# A nanobody against a four helix bundle protein

The target is a four helix bundle protein from Nitrosopumilales.

Target sequence: MTVTKIAKLPVFLNKIIDDITVIALSSQMLELRFKKSLDDETKVYFQQIRNRCNVISKNIYENADKFPSRH

Starting nanobody, numbered sequentially rather than by an antibody scheme: QVQLVESGGGLVQAGGSLRLSCAASGFILGITWEAWFRRAPGKEREFVAAIHLRVGIPFYTDSVKGRFTISRDHAKNTVSLQMNSLRPEDTAVYYCAAVRGSRELDSEDNYWGQGTRVTVSA

Co-folded model of the target and the binder:
Amino acid sequence: MTVTKIAKLPVFLNKIIDDITVIALSSQMLELRFKKSLDDETKVYFQQIRNRCNVISKNIYENADKFPSRH
Amino acid sequence: QVQLVESGGGLVQAGGSLRLSCAASGFILGITWEAWFRRAPGKEREFVAAIHLRVGIPFYTDSVKGRFTISRDHAKNTVSLQMNSLRPEDTAVYYCAAVRGSRELDSEDNYWGQGTRVTVSA
């Protein structure tokens, strides 16, 4: 029953996290850069991008012990 | 537990330079970005710059592009903000923040430092 898990993400998951977090921040920077010219619908699209990135990141971290530590 | 300590603030004449540092201690699981914010008296905190801790990509607010440079020293586990060509409007308390995952840069869930004061005289 006790599971000794090495608390590390596989390298490929770290690369995915890196890309997702860059996408999320880039979305925030675009929104800030154009904030005066954005209509409400466009602001929602930026929010959706960030929210989806956050969900993906959280799912990866919350399920980290279900992935092999090899590679 | 993560602790962030800013340093390098002070008084400088317009056109001058300052270098801020943010030192992190403790275990930082899931920290992806380190960012600088500033708050001038009577104003809301605003984003200044950020750097991705693994990829190294920096982002800047428009008003500081070309004057400020954010960089990371992996060996010292510090992030620095080099501020050149300072203007009186840069006067503020500068805060560093460590951002987890894909959270908003200005989130209460971030780890925040206590701030360092920068005053730019005319």

All structures and outcomes here are computed predictions, not laboratory measurements.

## CDR1 and CDR2 along the target helix

Problem 1. Binder Trp33 hydrogen-bonds to the backbone of target Thr21 and rests on Thr21, Val22 and Leu25. Binder Arg54 touches target Asn14 and forms a salt bridge with Asp18. Does Trp33Phe + Arg54His leave predicted affinity intact?

Solution. No, predicted affinity drops, and the start remains the running best. The variant cannot be placed reliably. Phenylalanine lacks tryptophan's hydrogen-bond donor, and histidine is shorter than arginine and mostly uncharged, so either mutation could be responsible.

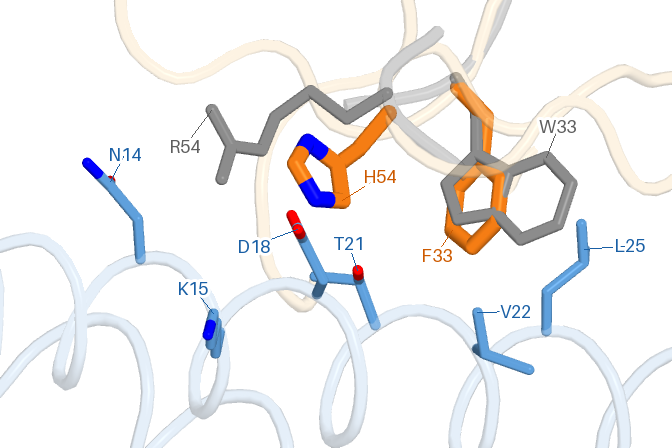
Trp33Phe + Arg54His is laid onto the earlier pose, with old side chains gray, new ones orange, and target residues including Asp18, Thr21 and Leu25 blue. Only one of the repeated predictions is pictured each time, with dashes for its possible hydrogen bonds; the text goes by what most predictions agree on, which may be fewer bonds.

Problem 2. Binder Phe59 lies against target Leu25, Ser26 and Met29. Assume Phe59Trp is introduced. Is binding predicted to drop?

Solution. No, it is predicted to stay level, and Phe59 is retained. Tryptophan covers the same residues, suggesting that either large aromatic suits this mostly hydrophobic patch. Elsewhere, binder Leu29 reaches target Ile6, while binder Ser102 loses its hydrogen bond to target Ser57.

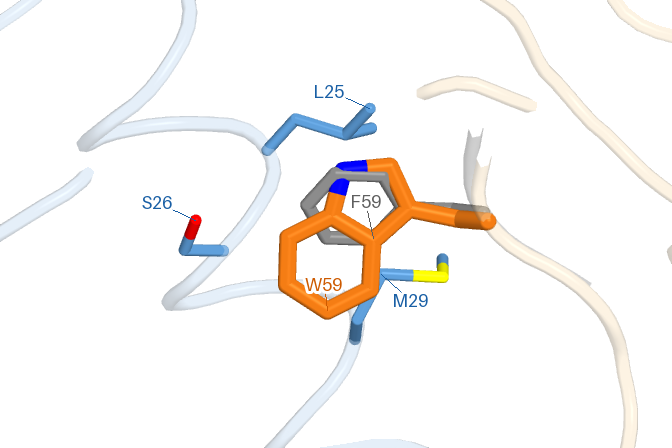
Phe59Trp is shown beside target Leu25, Ser26 and Met29.

Problem 3. Binder Gly30 grazes target Tyr61, and binder Phe59 covers target Leu25, Ser26 and Met29. Should Gly30Val + Phe59His be considered a downgrade from the running best?

Solution. Yes, a predicted downgrade, and it is set aside. No dependable pose emerges. Histidine may be too polar for the patch, or valine may restrict the CDR1 backbone.

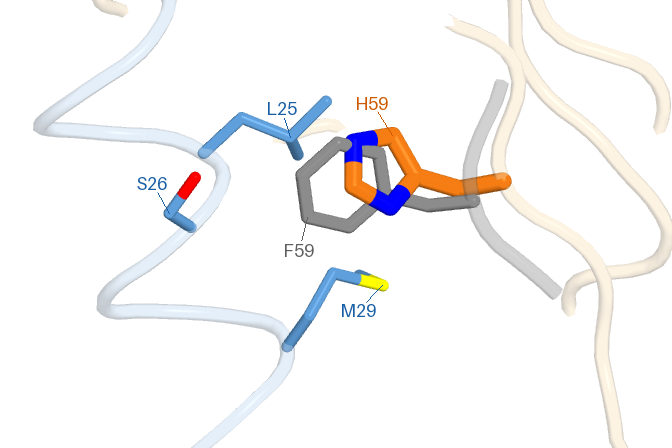
Phe59His appears with target Leu25, Ser26 and Met29.

Problem 4. Binder Val55 leans on target Asp18, while binder Glu104 only brushes target Gln28, Gln47 and Arg50. Rate Val55Lys + Glu104His: helps, hurts, or neutral?

Solution. Neutral in the prediction, so the start stands. Lys55 keeps the contact with target Asp18 and adds a salt bridge to Asp19, and His104 settles against target Gln28 and Arg50. These contacts may only repay the cost of removing water from polar groups.

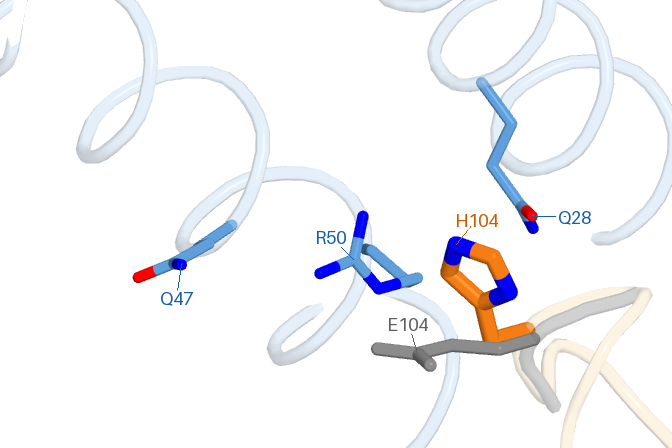
Glu104His is drawn with target Gln28, Gln47 and Arg50.

Problem 5. Binder Trp33 contacts target Thr21, Val22 and Leu25, hydrogen-bonding to the Thr21 backbone, and binder Val55 touches target Asp18. Does Trp33Thr + Val55Tyr leave predicted affinity unchanged?

Solution. No, predicted affinity actually increases greatly, and this variant becomes the running best. Thr33 touches only target Leu25, while Tyr55 spreads over target Asp18, Asp19 and Val22 and hydrogen-bonds to Asp19. The pose shifts: target Thr21 now hydrogen-bonds to binder Ser102 instead of His52, binder Thr32 eases off that threonine, and binder Phe59 leaves target Ser26.

Tyrosine plausibly offers both a ring for the valine and a hydroxyl for the aspartate, while the smaller Thr33 may let the binder reseat. Neither mutation can be credited alone.

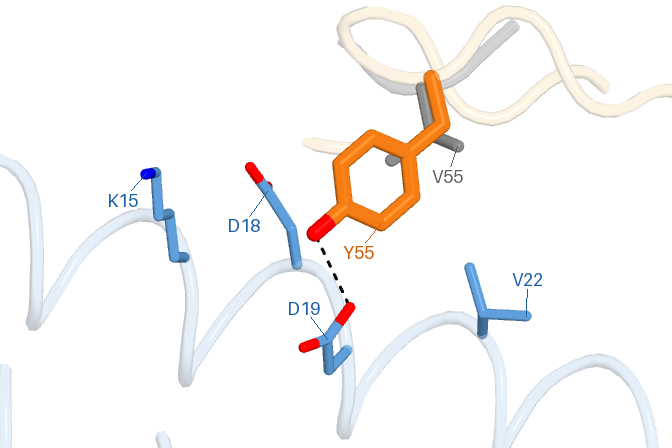
Val55Tyr is shown among target Lys15, Asp18, Asp19 and Val22.

Problem 6. Binder Arg54 lies against target Asp18 in a salt bridge. Assume Arg54Gly is introduced. Is binding predicted to drop?

Solution. Yes, it is predicted to drop, so Arg54 stays. Glycine hardly reaches target Asp18. Binder His52 gains hydrogen bonds to target Thr21 and the Asp18 backbone, while binder Ser102 loses one to Thr21. The missing charge pair is the likeliest cause, though glycine may also loosen CDR2.

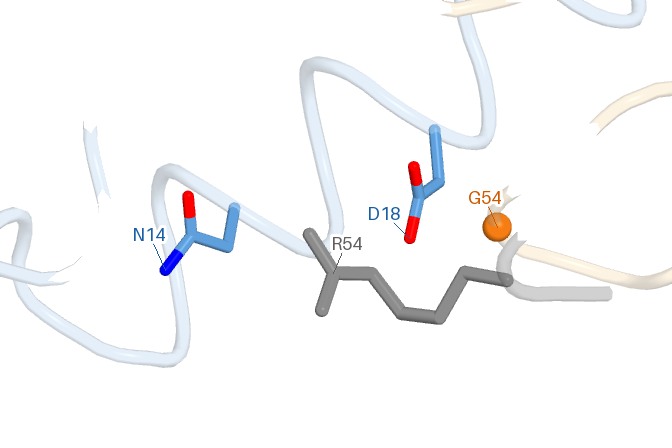
Arg54Gly appears beside target Asn14 and Asp18.

## CDR3 and the target's Leu25–Met29 patch

Problem 7. Binder Glu104 now hydrogen-bonds to target Gln47 and forms a salt bridge with Arg50. We would like to know whether Glu104Leu is a downgrade from the running best.

Solution. No, it is predicted to be essentially a lateral move, and is not adopted. Leu104 turns to target Leu25, and the backbone of binder Leu105 hydrogen-bonds to target Gln28, while binder Ser102 loses a bond to target Thr21. The new contacts may offset the lost ones, or the salt bridge may matter little.

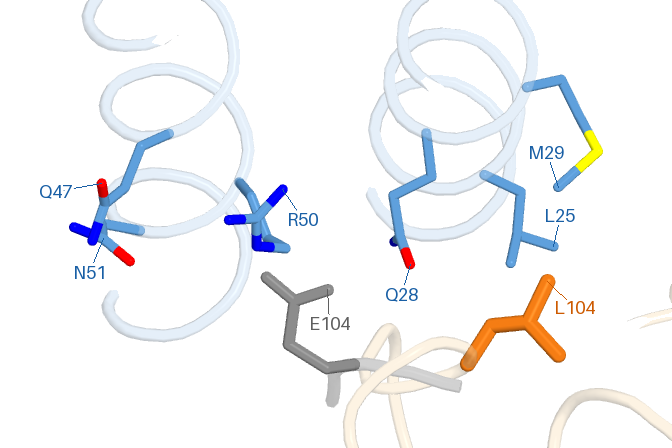
Glu104Leu is drawn with target residues including Leu25, Gln28, Gln47 and Arg50.

Problem 8. Binder Leu29 touches Ile6 in a target loop, and binder Phe59 rests on target Leu25 and Met29. Rate Leu29His + Phe59Val: helps, hurts, or neutral?

Solution. It hurts predicted binding badly, and the running best is unchanged. The binder's placement is too uncertain to read contacts from. Both mutations could weaken hydrophobic packing, histidine through its polarity and valine through its short reach.

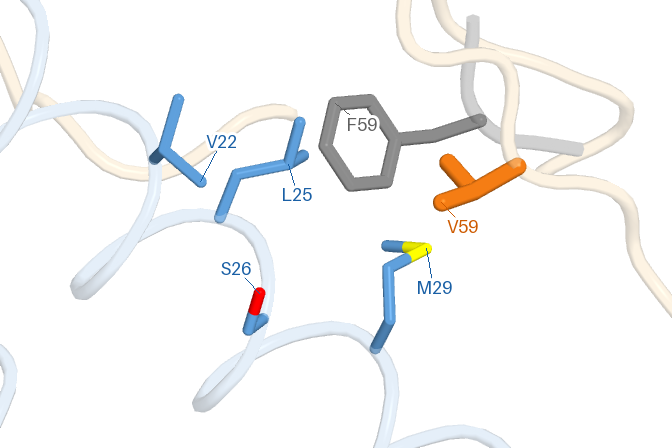
Phe59Val is shown with target Val22, Leu25, Ser26 and Met29.

Problem 9. Binder Glu104 pairs with target Arg50 and hydrogen-bonds to Gln47. Does Glu104Gln leave predicted affinity intact?

Solution. Yes, predicted affinity is intact, though the mutation is not carried forward. Gln104 lies against target Arg50 without a salt bridge, and binder Leu105 gains a backbone hydrogen bond to target Gln28. Since glutamine keeps the shape and removes the charge, the charge appears dispensable here.

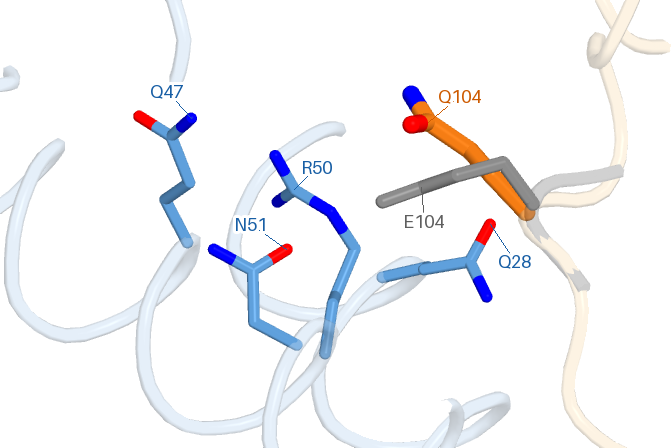
Glu104Gln appears among target Gln28, Gln47, Arg50 and Asn51.

Problem 10. Binder Phe59 covers target Leu25 and Met29, and the backbone of binder Gly101 hydrogen-bonds to target Thr21. Assume Phe59Ser + Gly101Lys is introduced. Is binding predicted to drop?

Solution. Yes, it is predicted to drop steeply, and the pair is discarded. Without a trustworthy pose, the cause is uncertain. Serine would leave the hydrophobic patch largely uncovered, and lysine may crowd a spot where CDR3 runs close to the target.

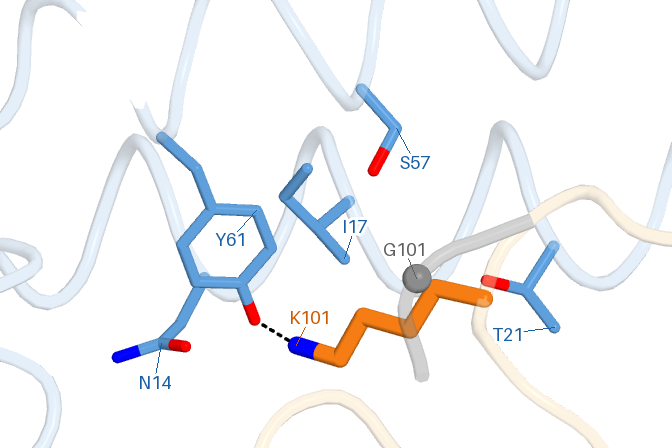
Gly101Lys is drawn with target residues including Ile17, Thr21, Ser57 and Tyr61.

## Around target Thr21 and Gln28

Problem 11. Binder Thr32 makes only glancing contact with target Ile17, Asp18, Thr21 and Tyr61. Should Thr32Ser count as a downgrade from the running best?

Solution. Yes, a predicted downgrade, so Thr32 remains. Ser32 settles on target Thr21 and binder His52 reaches target Leu25, but binder Ser102 loses a hydrogen bond to Thr21. That loss is tolerated in trial 7, so the contacts do not clearly explain this result. Threonine's methyl group may help shape CDR1.

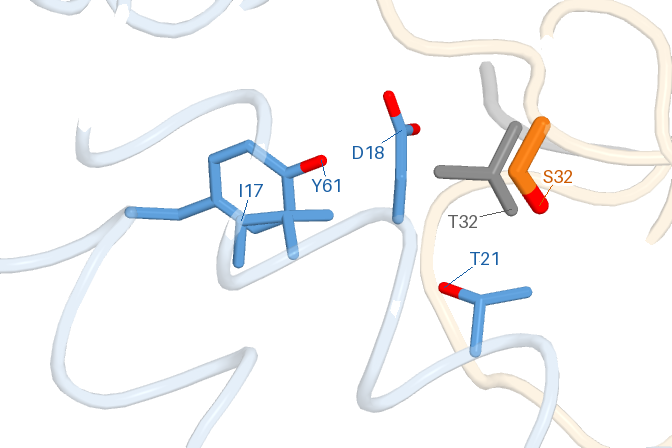
Thr32Ser is shown near target Ile17, Asp18, Thr21 and Tyr61.

Problem 12. Binder His52 hydrogen-bonds to target Asp18 and also touches Thr21 and Val22. Binder Ser102 hydrogen-bonds to the backbone and side chain of target Thr21 and touches Cys53. Rate His52Tyr + Ser102Leu: helps, hurts, or neutral?

Solution. It hurts severely in the prediction, and neither mutation is kept. No convincing complex results. Leucine lacks serine's hydroxyl, and both replacements add bulk where space is probably tight, but their effects cannot be separated.

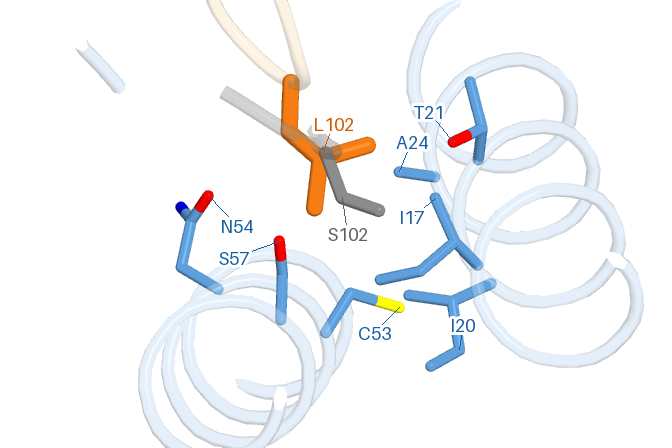
Ser102Leu appears with target residues including Thr21, Ala24, Cys53 and Ser57.

Problem 13. Binder Glu104 engages target Gln47 and Arg50, while binder Leu105 sits against target Leu25 and Gln28. Does Glu104Tyr + Leu105Ser leave predicted affinity intact?

Solution. No, predicted affinity drops, and the running best holds. Tyr104 lies on target Leu25 and Gln28, but Ser105 finds no lasting contact. Binder Ser102 trades a hydrogen bond to target Thr21 for bonds to target Asn54 and the Cys53 backbone, and binder Leu29 leaves target Ile6. Position 104 tolerates other mutations, making the loss of Leu105 the likelier cause, although tyrosine may contribute.

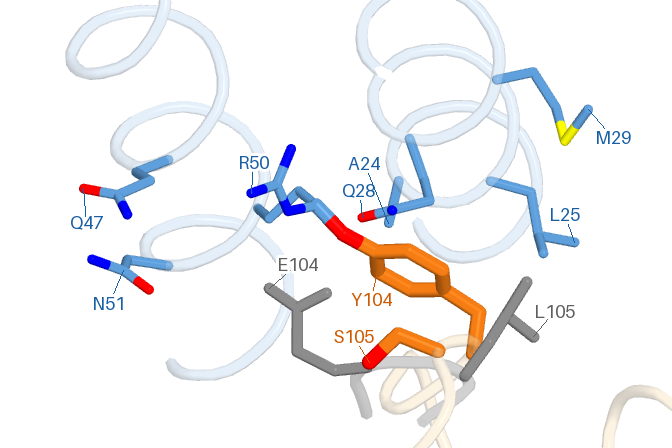
Glu104Tyr + Leu105Ser is drawn with target residues including Leu25, Gln28, Gln47 and Arg50.

## CDR1 and the target's N-terminal loop

Problem 14. Binder Leu29 rests on target Ile6. Assume Leu29Phe is introduced. Is binding predicted to drop?

Solution. No, it is predicted to rise, and Leu29Phe joins Trp33Thr + Val55Tyr in the running best. Phe29 still contacts target Ile6, and binder Ser102 gains packing against target Thr21. The broad ring probably offers the isoleucine more hydrophobic surface than leucine does.

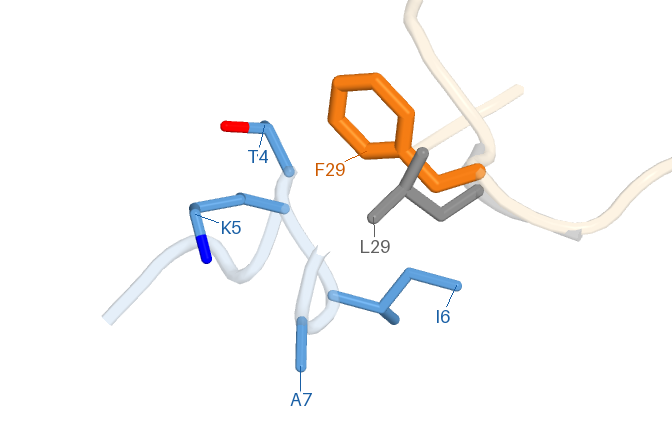
Leu29Phe is shown beside target Thr4, Lys5, Ile6 and Ala7.

Problem 15. Binder Phe27 has no consistent contact with the target. We would like to know whether Phe27Leu is a downgrade from the running best.

Solution. No, the prediction is essentially a lateral move, and Phe27 stays. Leu27 does not engage the target either, which probably explains why exchanging these hydrophobic side chains matters little.

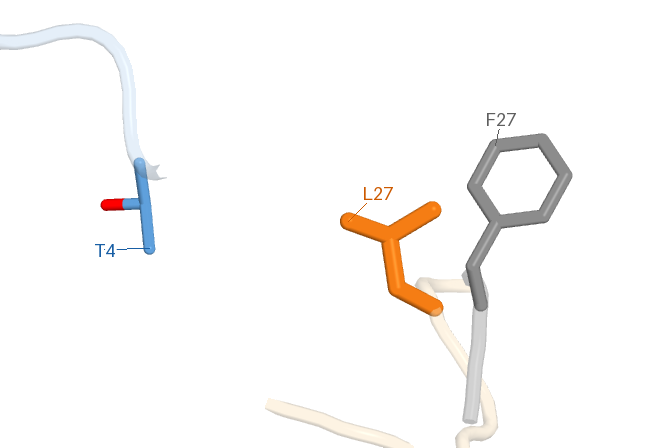
Phe27Leu appears with target Thr4.

## Target Met29, Ser57 and Tyr61

Problem 16. Binder Phe59 lies across target Leu25 and Met29, and binder Arg100 leans on target Tyr61. Rate Phe59Arg + Arg100Lys: helps, hurts, or neutral?

Solution. It hurts predicted binding greatly and is not adopted. Arg59 keeps target Met29 but loses Leu25, whereas Lys100 still touches target Tyr61. Binder Phe29 also reaches Tyr61, and binder Ser102 loses its packing on target Thr21. A charge on the hydrophobic patch seems more costly than the conservative change at 100, though this trial does not isolate it.

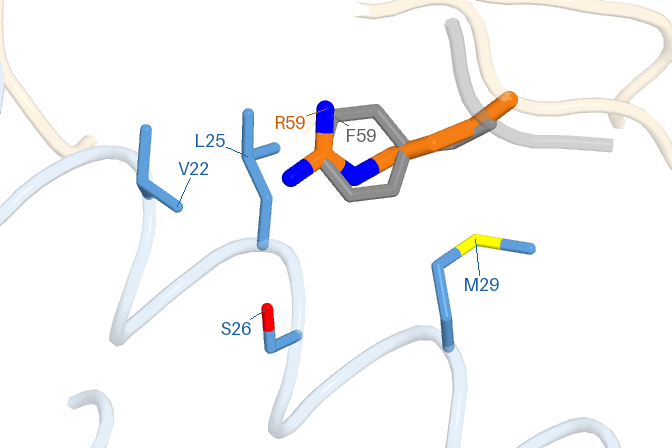
Phe59Arg is drawn with target Val22, Leu25, Ser26 and Met29.

Problem 17. Binder Gly101 and Ser102 both hydrogen-bond to target Thr21. Ser102 also touches target Cys53 and bonds through its backbone to target Ser57. Does Gly101Tyr + Ser102Arg leave predicted affinity intact?

Solution. No, predicted affinity drops, so the running best stands. Tyr101 contacts target Ser57 and Arg102 contacts target Lys58, and neither holds Thr21. Binder Gly30 also loses its backbone hydrogen bond to target Tyr61. The larger side chains probably keep CDR3 from tucking between the helices.

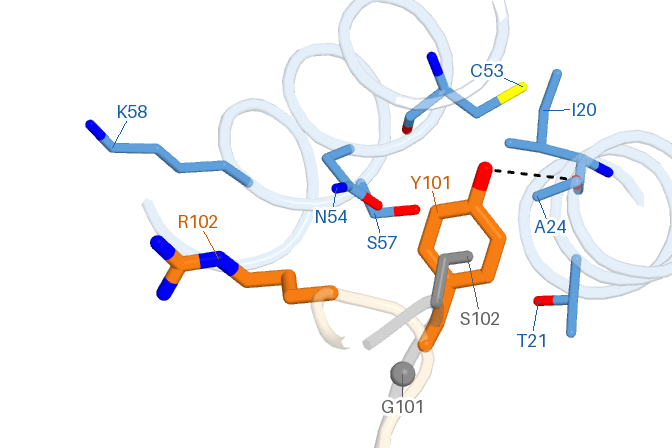
Gly101Tyr + Ser102Arg is shown near target Thr21, Cys53, Ser57 and Lys58, with the old binder laid onto the new pose.

## The whole interface

The best design overall carries Leu29Phe + Trp33Thr + Val55Tyr. It is predicted to bind far better than the start, with moderate confidence in the modelled interface.

Final sequence: QVQLVESGGGLVQAGGSLRLSCAASGFIFGITTEAWFRRAPGKEREFVAAIHLRYGIPFYTDSVKGRFTISRDHAKNTVSLQMNSLRPEDTAVYYCAAVRGSRELDSEDNYWGQGTRVTVSA

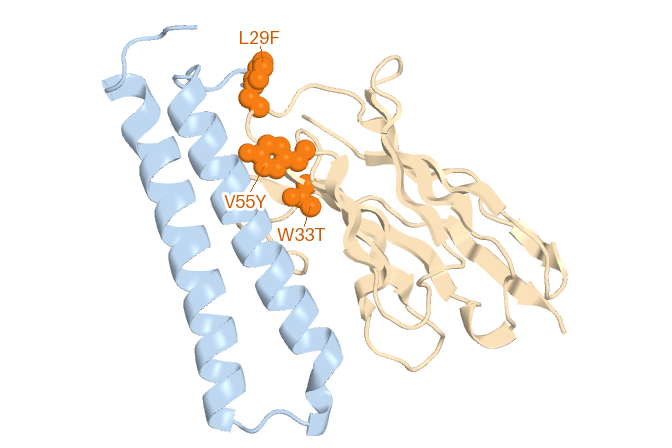
The final complex has the target in pale blue and the binder in pale orange, with Leu29Phe, Trp33Thr and Val55Tyr as orange spheres.

The predictions favor a binder that follows the changing chemistry of the target helix from Asp18 to Met29. At the acidic end, they favor a positive charge and hydrogen-bond donors: binder Arg54 and His52 on target Asp18, and binder Tyr55 on target Asp19 and Val22. The evidence for Tyr55 is shared with the small Thr33 that accompanies it.

In the middle, they favor small residues, with binder Gly101 and Ser102 hydrogen-bonding to target Thr21, and threonine over serine at binder position 32. Hydrophobic side chains suit the other main contacts: phenylalanine or tryptophan at binder position 59 over target Leu25 and Met29, binder Leu105 against that same leucine, and binder Phe29 on target Ile6.

Binder positions 27 and 104 accept some changes without predicted gain. The predictions argue against removing Arg54 and, on the evidence of paired mutations only, against small, polar or charged residues at 59, serine at 105, and bulk at 101 and 102.